This post follows a computed redesign of a minibinder, a small protein of 93 residues, against a bacterial 2Fe-2S ferredoxin-type domain-containing protein. Domains of this family typically use cysteines to hold an iron-sulfur cluster.

Target sequence: MSRLTIVSVDGAAVDLDVADGMSVMKAAVNNRVRGIVGECGGGMQCSTCHVYVDEANTIALPPISEDEEEMLEATAAPRTAHSRLSCQLRCSAATDGLLVHAPATQF

Starting design: LREVVKKIDQMLDMVRKVPPSDDVREFIRIMELLRNNASKLVVEGLYIKIRGTGIEFSFSDLMSLIARIGGPQSRRFNVELQKLFHQMIHNLQ

Backbone model:
Amino acid sequence: MSRLTIVSVDGAAVDLDVADGMSVMKAAVNNRVRGIVGECGGGMQCSTCHVYVDEANTIALPPISEDEEEMLEATAAPRTAHSRLSCQLRCSAATDGLLVHAPATQF
Amino acid sequence: LREVVKKIDQMLDMVRKVPPSDDVREFIRIMELLRNNASKLVVEGLYIKIRGTGIEFSFSDLMSLIARIGGPQSRRFNVELQKLFHQMIHNLQ
Repeated sequence: MSRLTIVSVDGAAVDLDVADGMSVMKAAVNNRVRGIVGECGGGMQCSTCHVYVDEANTIALPPISEDEEEMLEATAAPRTAHSRLSCQLRCSAATDGLLVHAPATQF
Repeated sequence: LREVVKKIDQMLDMVRKVPPSDDVREFIRIMELLRNNASKLVVEGLYIKIRGTGIEFSFSDLMSLIARIGGPQSRRFNVELQKLFHQMIHNLQ
């Protein structure tokens, strides 16, 4: 289990305990967190699981793959240096305390 | 109005080149319907509605359809199709 915090666009924070190996997207969807959709189920065929990793983040995350780089171009909300597809972020002991922000819109 | 039709036409041009499937046919039908009624299109919540008809399409259902069509193609094709969809929605608002 690892702790994940998702902040919605209106500032409300949801704290989740997430099973190891579960993606941030899946955890958000399973807990009905507003602002994360994951329409394609995590196969990187859509951009509706877009999140912003908190600017103060110190947790080492996997590098953005070429496929993720391209799909991040299709996000409805602006892409920033902190943008990730949350289906590509897997929770584990190494991500304990991860904080992400839902974008204003996924459409 | 002209930007919405332009985005619809760009999406149609792309999808008409995809091998036929039920998803491809349904997408084309929906886009042609939206194109033919472009002056009556309204975005309400997460739906595109054709004013005066009761016809509506959710963004989620349309994105799911787009992902099913684009996912089997190249990554670049899928990304461009989704960008055009988002641009169409943006221009309706």

Nobody has measured binding for any of these designs: the structures and the affinity outcomes alike are computed predictions.

In the model, the starting design lays two helices, 3 and 4, across the target. The site has three parts: a loop running from E39 to T48, a helical stretch carrying the acidic residues D67, E70 and E73 beside M71 and A74, and F107 at the chain's end. From binder helix 3, F59 and M63 reach F107, while M63 and S64 lie against E39. Helix 4 supplies most of the polar contacts. Binder R75 pairs with target D67, and N78, Q82 and H86 hydrogen-bond to the target's backbone. V79 sits against E70 and M71, and K83 against E73 and A74.

Each mutant below is built on the running best, which is replaced only when predicted affinity increases.

### F59, G71 and R76

Can helix 3 trade its aromatic residue for an aliphatic one? This mutant combines F59→L / G71→A / R76→H. In the starting design, F59 packs against target F107, G71 lies near Q45, and R76 comes close to E70 without a firm contact.

Predicted affinity decreases, so the starting design remains the running best. The model gives no trustworthy placement for the mutant, so its new contacts can't be read. One plausible factor is the loss of an aromatic partner for F107, though three mutations share the result.

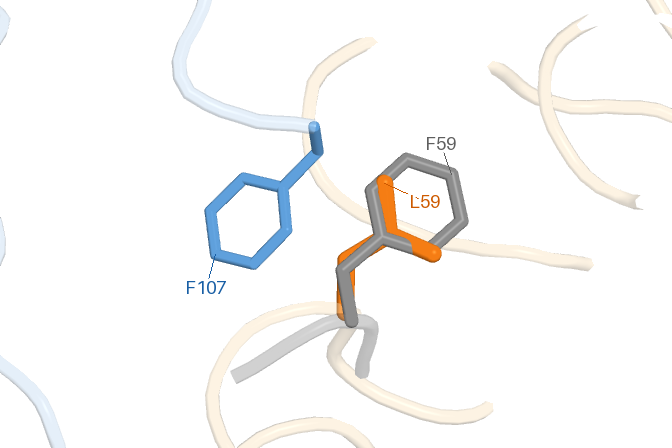
The F59→L mutation beside target F107, with the old side chain in gray, the new one in orange and the target's residues in blue. In every panel, a dashed line is a polar contact in that particular model; the text counts only contacts that most of the models share.

### A67, G71 and R75

What if the charge at position 75 goes and bulk arrives nearby? The mutations are A67→K / G71→L / R75→Q. A67 and G71 both sit near target Q45 with little contact. R75 does more: it forms a salt bridge with D67, packs on D67 and E70, and hydrogen-bonds to the backbone of M44.

Predicted affinity decreases, and the running best stays put. No reliable interface emerges from the model. Glutamine is uncharged and cannot replace the salt bridge to D67, which may contribute.

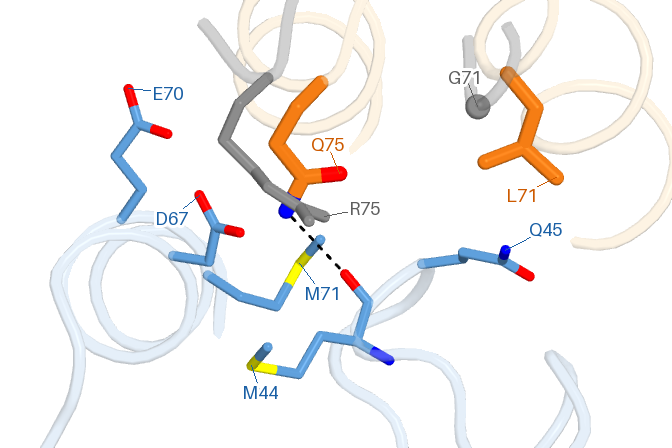
R75→Q and G71→L, drawn with target residues M44, Q45, D67, E70 and M71.

### S64, V79 and H86

Does a more polar surface suit this site? Here S64→N / V79→R / H86→Q are made together. S64 packs on E39 and V79 on E70 and M71, while H86 hydrogen-bonds to the backbone of A74 and packs on A76 and F107.

Predicted affinity decreases sharply, so nothing is carried forward. The mutant's pose is too uncertain to show what replaced those contacts. Arginine's charge might be expected to please E70, but it is also far larger than valine, and that size is a possible cost beside M71.

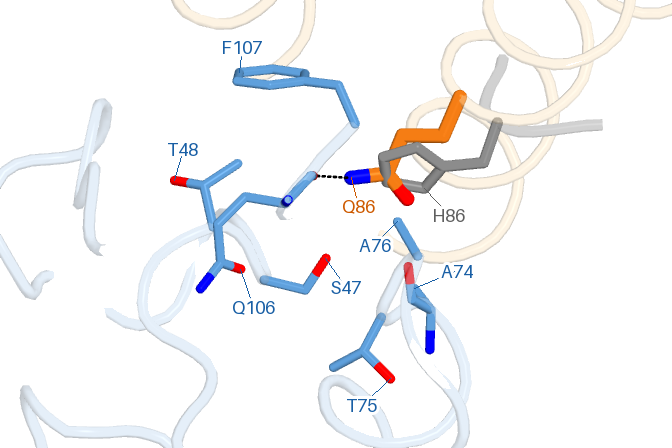
H86→Q near target residues S47, T48, A74, T75, A76, Q106 and F107.

### F59, N78 and V79

How much does helix 4 depend on its exact side chains? The mutations are F59→I / N78→P / V79→L. F59 contacts F107, N78 hydrogen-bonds to the backbone of Q45, and V79 packs on E70 and M71.

The answer is a large one: predicted affinity decreases far below the running best, which is unchanged. The model no longer places the binder with confidence. Proline is a likely culprit, since it commonly disrupts helices and cannot offer asparagine's side-chain hydrogen bond, but the other two mutations are not excluded.

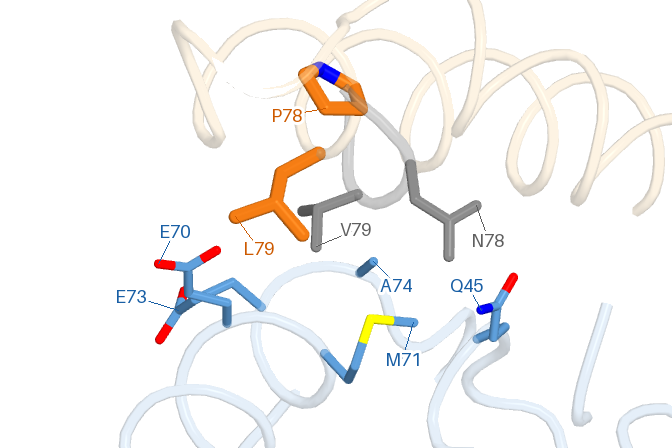
V79→L and N78→P with target residues Q45, E70, M71, E73 and A74.

### M63, G71 and N78

Would a smaller residue at 63 and a longer one at 78 be accepted? This mutant carries M63→T / G71→L / N78→Q. M63 packs on E39 and F107, G71 sits near Q45, and N78 hydrogen-bonds to the Q45 backbone.

Predicted affinity decreases, leaving the running best as it was. The contacts can't be judged, because the modelled pose is unreliable. Threonine offers less hydrophobic surface to F107 than methionine does, which is one possible reason among three mutations.

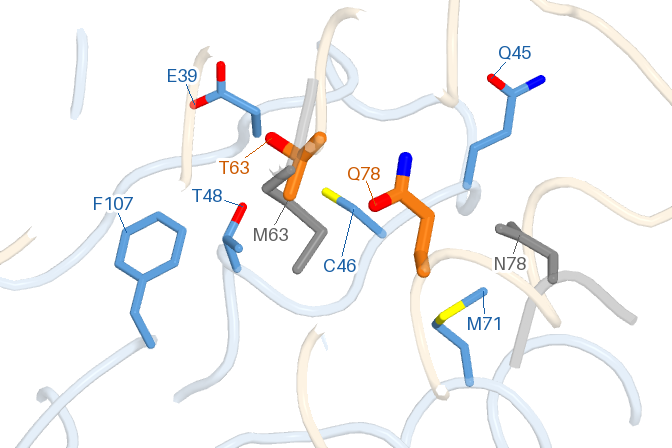
M63→T and N78→Q, laid onto the earlier design's pose, with target residues E39, Q45, C46, T48, M71 and F107.

### S64, A67 and N78

What happens when acids are placed near the target's loop? The mutations are S64→D / A67→E / N78→Q. S64 packs on E39, A67 lies close to Q45, and N78 holds the Q45 backbone through a hydrogen bond.

With these three in place, predicted affinity decreases and the running best holds. Once more there is no dependable pose to inspect. The two new negative charges probably sit poorly near E39, which is itself acidic.

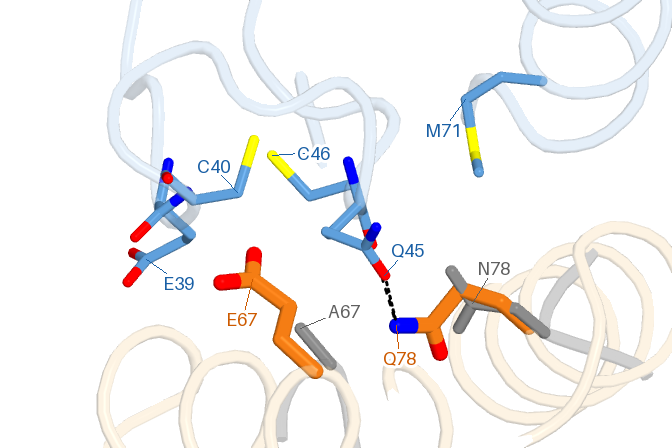
A67→E and N78→Q near target residues E39, C40, Q45, C46 and M71.

### F59, G71 and R75

Can positive charge be moved from helix 4 to helix 3? In F59→K / G71→K / R75→N, two lysines arrive as an arginine leaves. F59 packs on F107 and G71 barely meets Q45, while R75 holds D67 by a salt bridge and the M44 backbone by a hydrogen bond.

Predicted affinity decreases, so the mutations are dropped. The interface isn't modelled clearly enough to list new contacts. Swapping a hydrophobic ring for a charge opposite F107, and losing the charge opposite D67, are both plausible costs.

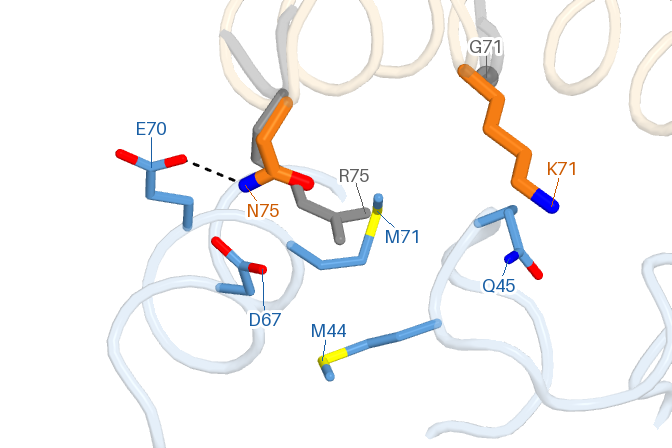
R75→N and G71→K with target residues M44, Q45, D67, E70 and M71.

### F59, R76 and Q82

Is an aromatic ring all that position 59 needs? This mutant keeps one there, in F59→Y / R76→W / Q82→E. F59 packs on F107 and R76 sits loosely near E70. Q82 hydrogen-bonds to the backbones of Q45 and S47 and packs on C46.

Predicted affinity decreases markedly, and the running best survives. The model can't settle on a placement. Tyrosine retains the ring, so lost aromaticity doesn't explain this one; the negative charge at 82 or the bulk at 76 may matter more.

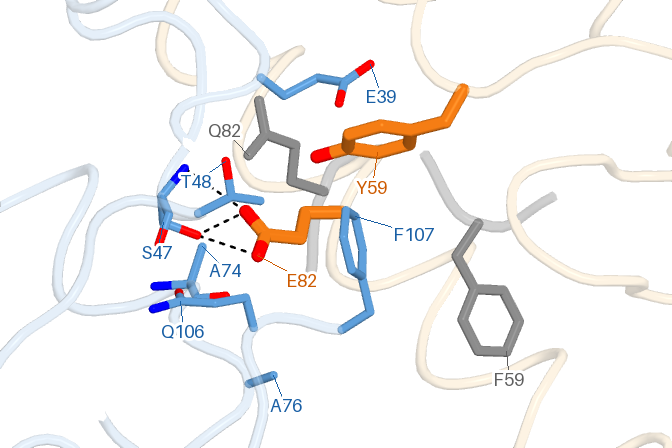
Q82→E and F59→Y with target residues E39, S47, T48, A74, A76, Q106 and F107.

### N78, Q82 and H86

Could greasy contacts stand in for hydrogen bonds along helix 4? The mutations are N78→S / Q82→M / H86→I. All three original residues hydrogen-bond to target backbone: N78 to Q45, Q82 to Q45 and S47, and H86 to A74.

Predicted affinity is essentially unchanged, so the running best is kept. This time the pose is readable. S78 still hydrogen-bonds to Q45, M82 packs on T48, M71, A74 and F107, and I86 keeps only A76. Hydrophobic packing gained by M82 may offset the lost hydrogen bonds.

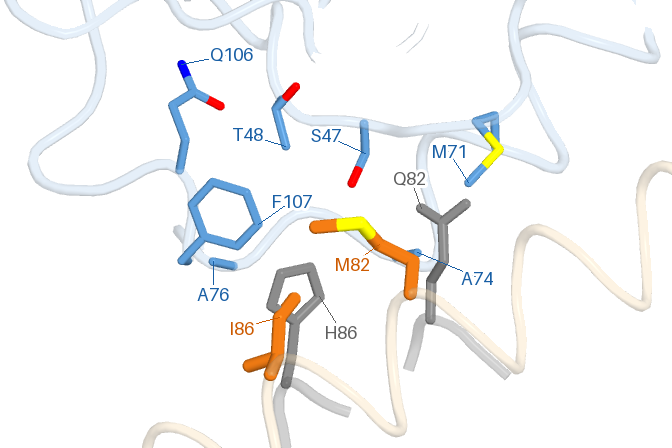
Q82→M and H86→I among target residues S47, T48, M71, A74, A76, Q106 and F107.

### S60, R75 and V79

Does it matter which positive residue faces D67? R75→K keeps the charge, joined by S60→T / V79→F. S60 lightly touches E39 and F107. R75 has its salt bridge to D67 and hydrogen bond to the M44 backbone, and V79 lies on E70 and M71.

A steep drop follows: predicted affinity decreases and no mutation is retained. The new contacts remain unknown for lack of a confident pose. As charge is preserved at 75, the larger phenylalanine at 79 is a reasonable suspect, though not an isolated one.

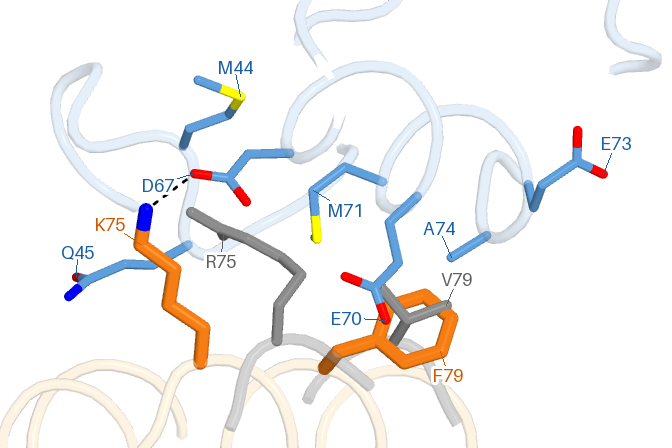
R75→K and V79→F with target residues M44, Q45, D67, E70, M71, E73 and A74.

### S60, M63 and V79

Can helix 3 slim down while helix 4 fills out? The mutations are S60→A / M63→V / V79→Y. S60 makes only light contact with E39 and F107, M63 packs on both, and V79 packs on E70 and M71.

The combination fares badly. Predicted affinity decreases by a wide margin, and the running best is untouched. The modelled interface is again too unsure to interpret. Valine reaches less far than methionine, and tyrosine is much bulkier than valine; either change could hurt.

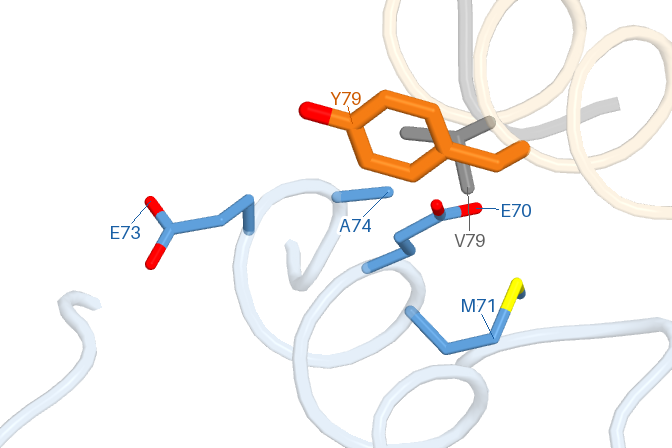
V79→Y beside target residues E70, M71, E73 and A74.

### V18, A67 and R75

What if hydrophobic residues replace both a tiny side chain and a charged one? This mutant carries V18→N / A67→I / R75→L. V18 is in a loop away from the target, and A67 barely meets Q45. R75 makes the salt bridge to D67 and the hydrogen bond to the M44 backbone.

Predicted affinity increases greatly, and all three mutations enter the running best. I67 now packs on E39, C40 and C46. L75 still packs on D67 and E70 but gives up the polar contacts, while N78 adds a hydrogen bond to the Q45 side chain. The new hydrophobic contact at 67 is the likeliest help, but the mutations weren't separated.

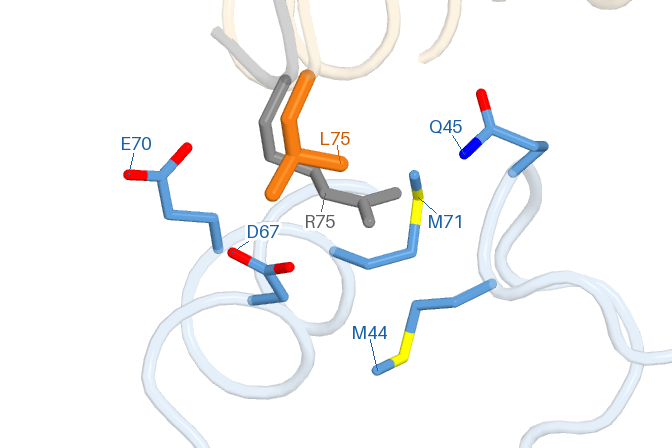
R75→L with target residues M44, Q45, D67, E70 and M71.

### L1, L46 and N78

Does the new running best need its asparagine at 78? The mutations are L1→Q / L46→N / N78→T. L1 and L46 are loop residues with no steady target contact, whereas N78 hydrogen-bonds to both the backbone and side chain of Q45.

Predicted affinity increases, and these three mutations are carried forward too. Oddly, T78 only grazes Q45 and M71, and S64 loses its packing on E39. Unchanged I89 gains packing on F107, but the contacts don't clearly explain the improvement.

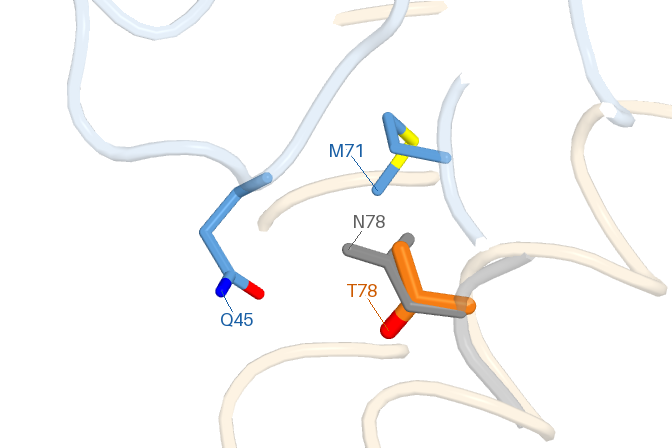
N78→T with target residues Q45 and M71.

### G71, L75 and V79

Should the arginine come back at 75? L75→R restores it, alongside G71→A / V79→A. In the running best, L75 packs on D67 and E70, V79 packs on E70 and M71, and G71 hardly touches Q45.

Predicted affinity decreases, so leucine stays. R75 does recover its salt bridge to D67 and its hydrogen bond to the M44 backbone. Against that, A79 makes only faint contacts, and K83 loses its packing and salt bridge with E73. Alanine's small side chain probably leaves V79's place underfilled.

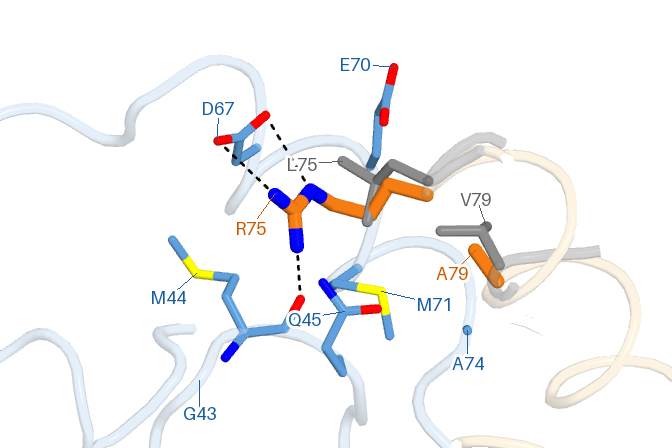
L75→R and V79→A with target residues G43, M44, Q45, D67, E70, M71 and A74.

### I67, K83 and I89

How firmly is the running best tied to its helix 3 isoleucine? Here I67→P / K83→E / I89→V are combined. I67 packs on E39, C40 and C46, K83 forms a salt bridge with E73, and I89 packs on F107.

Predicted affinity decreases heavily, and the running best remains. There is no confident pose from which to read contacts. Two plain hazards coincide: proline in a helix, and a negative charge at 83 where a positive one had met E73.

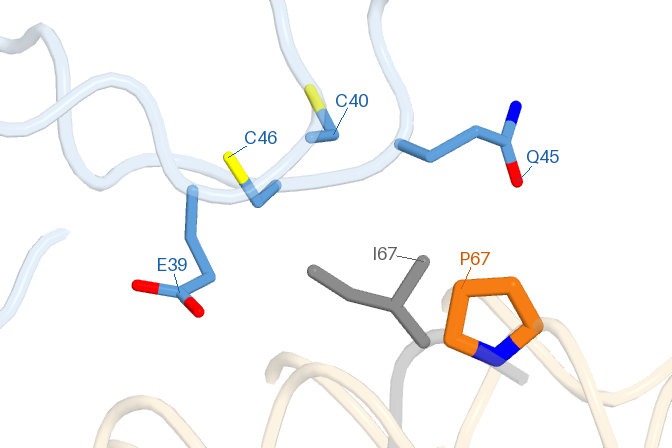
I67→P, laid onto the earlier design's pose, near target residues E39, C40, Q45 and C46.

### I67, R76 and I89

Are gentler substitutions tolerated? The mutations are I67→V / R76→Q / I89→L. I67 contacts E39, C40 and C46, R76 forms salt bridges with E70 and E73, and I89 packs on F107.

Predicted affinity decreases, though not drastically, and none of the three is kept. V67 retains only C40, Q76 merely brushes E70, and K83 loses its salt bridge with E73. L89 still packs on F107. The shorter side chain at 67 and the missing charge at 76 both fit the decline.

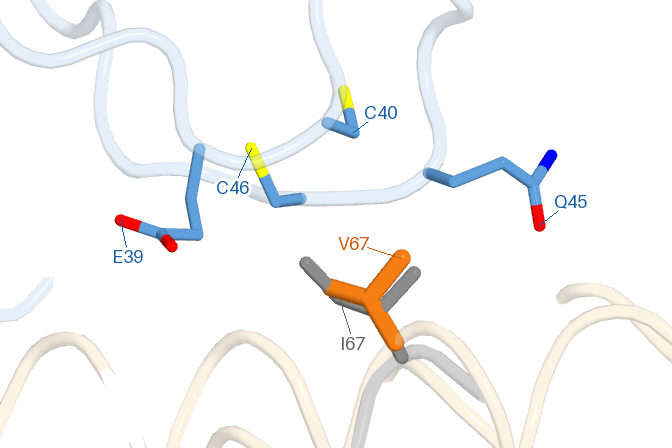
I67→V near target residues E39, C40, Q45 and C46.

### M63, I67 and H86

Would a large aromatic residue serve better at 67? This mutant carries M63→D / I67→Y / H86→M. M63 packs on E39, T48 and F107, and I67 on E39, C40 and C46. H86 hydrogen-bonds to the A74 backbone and packs on A76 and F107.

The mutant falls far behind, as predicted affinity decreases strongly; the running best stands. Its placement is too uncertain for a contact list. An aspartate near E39 brings like charges together, and tyrosine may simply be too big for isoleucine's place.

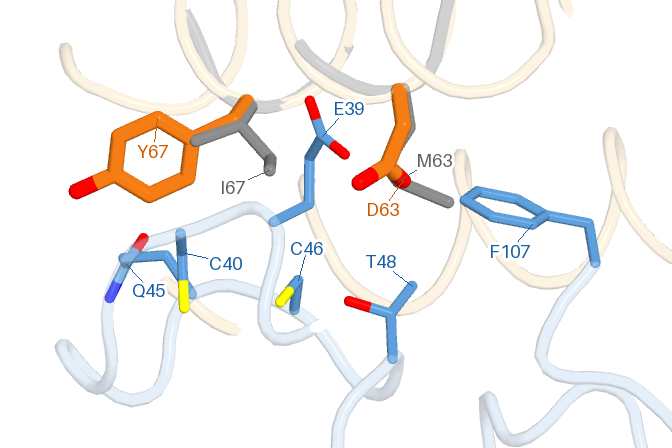
I67→Y and M63→D, laid onto the earlier design's pose, with target residues E39, C40, Q45, C46, T48 and F107.

### S60, Q73 and L75

Can added arginines exploit the target's acids? The mutations are S60→R / Q73→R / L75→R. S60 hydrogen-bonds to E39, L75 packs on D67 and E70, and the loop residue Q73 has no steady contact.

Predicted affinity stays about level, so the running best isn't replaced. R60 forms a salt bridge with E39 and packs on V37 and F107, R75 pairs with D67 again, and R73 finds nothing. Q82 loses its hydrogen bond to the S47 backbone, which may offset part of the gain. More salt bridges don't guarantee a better prediction.

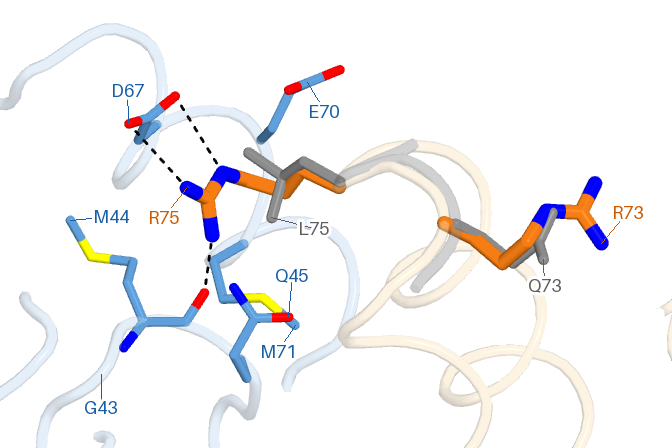
L75→R and Q73→R with target residues G43, M44, Q45, D67, E70 and M71.

### R76, V79 and E80

Does removing an awkward negative charge from helix 4 help? E80 lies near the like-charged E73, and E80→K reverses it, together with R76→H / V79→Y. R76 makes salt bridges with E70 and E73, and V79 packs on E70 and M71.

Despite the charge reversal, predicted affinity decreases severely, and the running best is retained. K80 makes no steady contact, H76 barely reaches E70, and K83 loses E73. Y79 actually touches more of the target, adding A74, so contact count alone is a poor guide. The lost salt bridges are the clearest deficit.

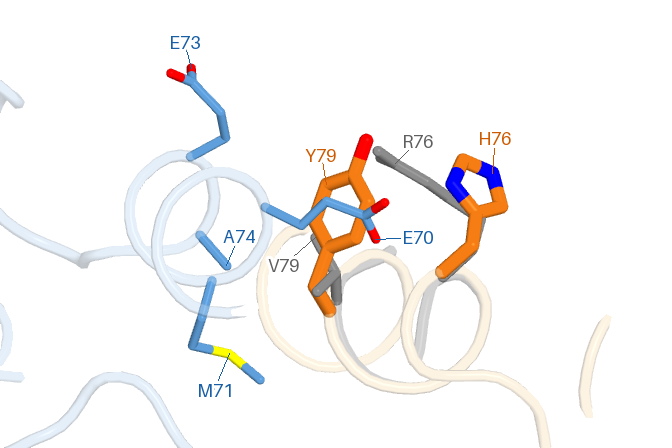
V79→Y and R76→H with target residues E70, M71, E73 and A74.

### The overall best

The best design overall is the L1→Q / L46→N / N78→T mutant, which also carries V18→N / A67→I / R75→L. Its predicted affinity is far above that of the starting design.

Final design: QREVVKKIDQMLDMVRKNPPSDDVREFIRIMELLRNNASKLVVEGNYIKIRGTGIEFSFSDLMSLIIRIGGPQSLRFTVELQKLFHQMIHNLQ

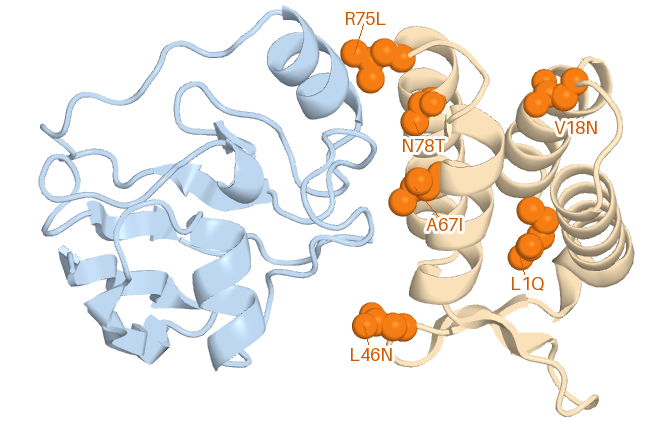
The whole final complex, with the target in pale blue, the binder in pale orange and the side chains that differ from the start as orange spheres.

### What this target wants from a binder

The predictions favor a hydrophobic helix 3 with modest, well-fitted side chains. Isoleucine at 67 suits the loop around E39, C40 and C46; charged residues, proline, tyrosine and even valine there all appear in mutants with lower predicted affinity. Phenylalanine at 59 and methionine at 63 face F107, and no tested replacement for either improves the prediction. Acids near E39 are best avoided, while an arginine at 60 looks tolerable.

On helix 4, valine at 79 is worth keeping: smaller, larger and charged substitutes all coincide with predicted losses. Positive residues at 76 and 83 suit E70 and E73. Position 75 is less settled. Leucine is in the best design, yet restoring arginine coincides with a loss in one mutant and no real change in another.

Glutamine at 82 and histidine at 86 supply backbone hydrogen bonds. The methionine and isoleucine pair looked neutral in the starting design, but glutamate at 82, and glutamine or methionine at 86, came with large predicted losses. Threonine at 78 belongs to the best design, while proline and glutamine there appear only in weaker predictions. Glycine at 71 and isoleucine at 89 are also safest left alone.

Because mutations always came in threes, these are preferences rather than proven single-residue effects. The changes at 1, 18 and 46 touch nothing on the target, and their share of the predicted gain is unknown.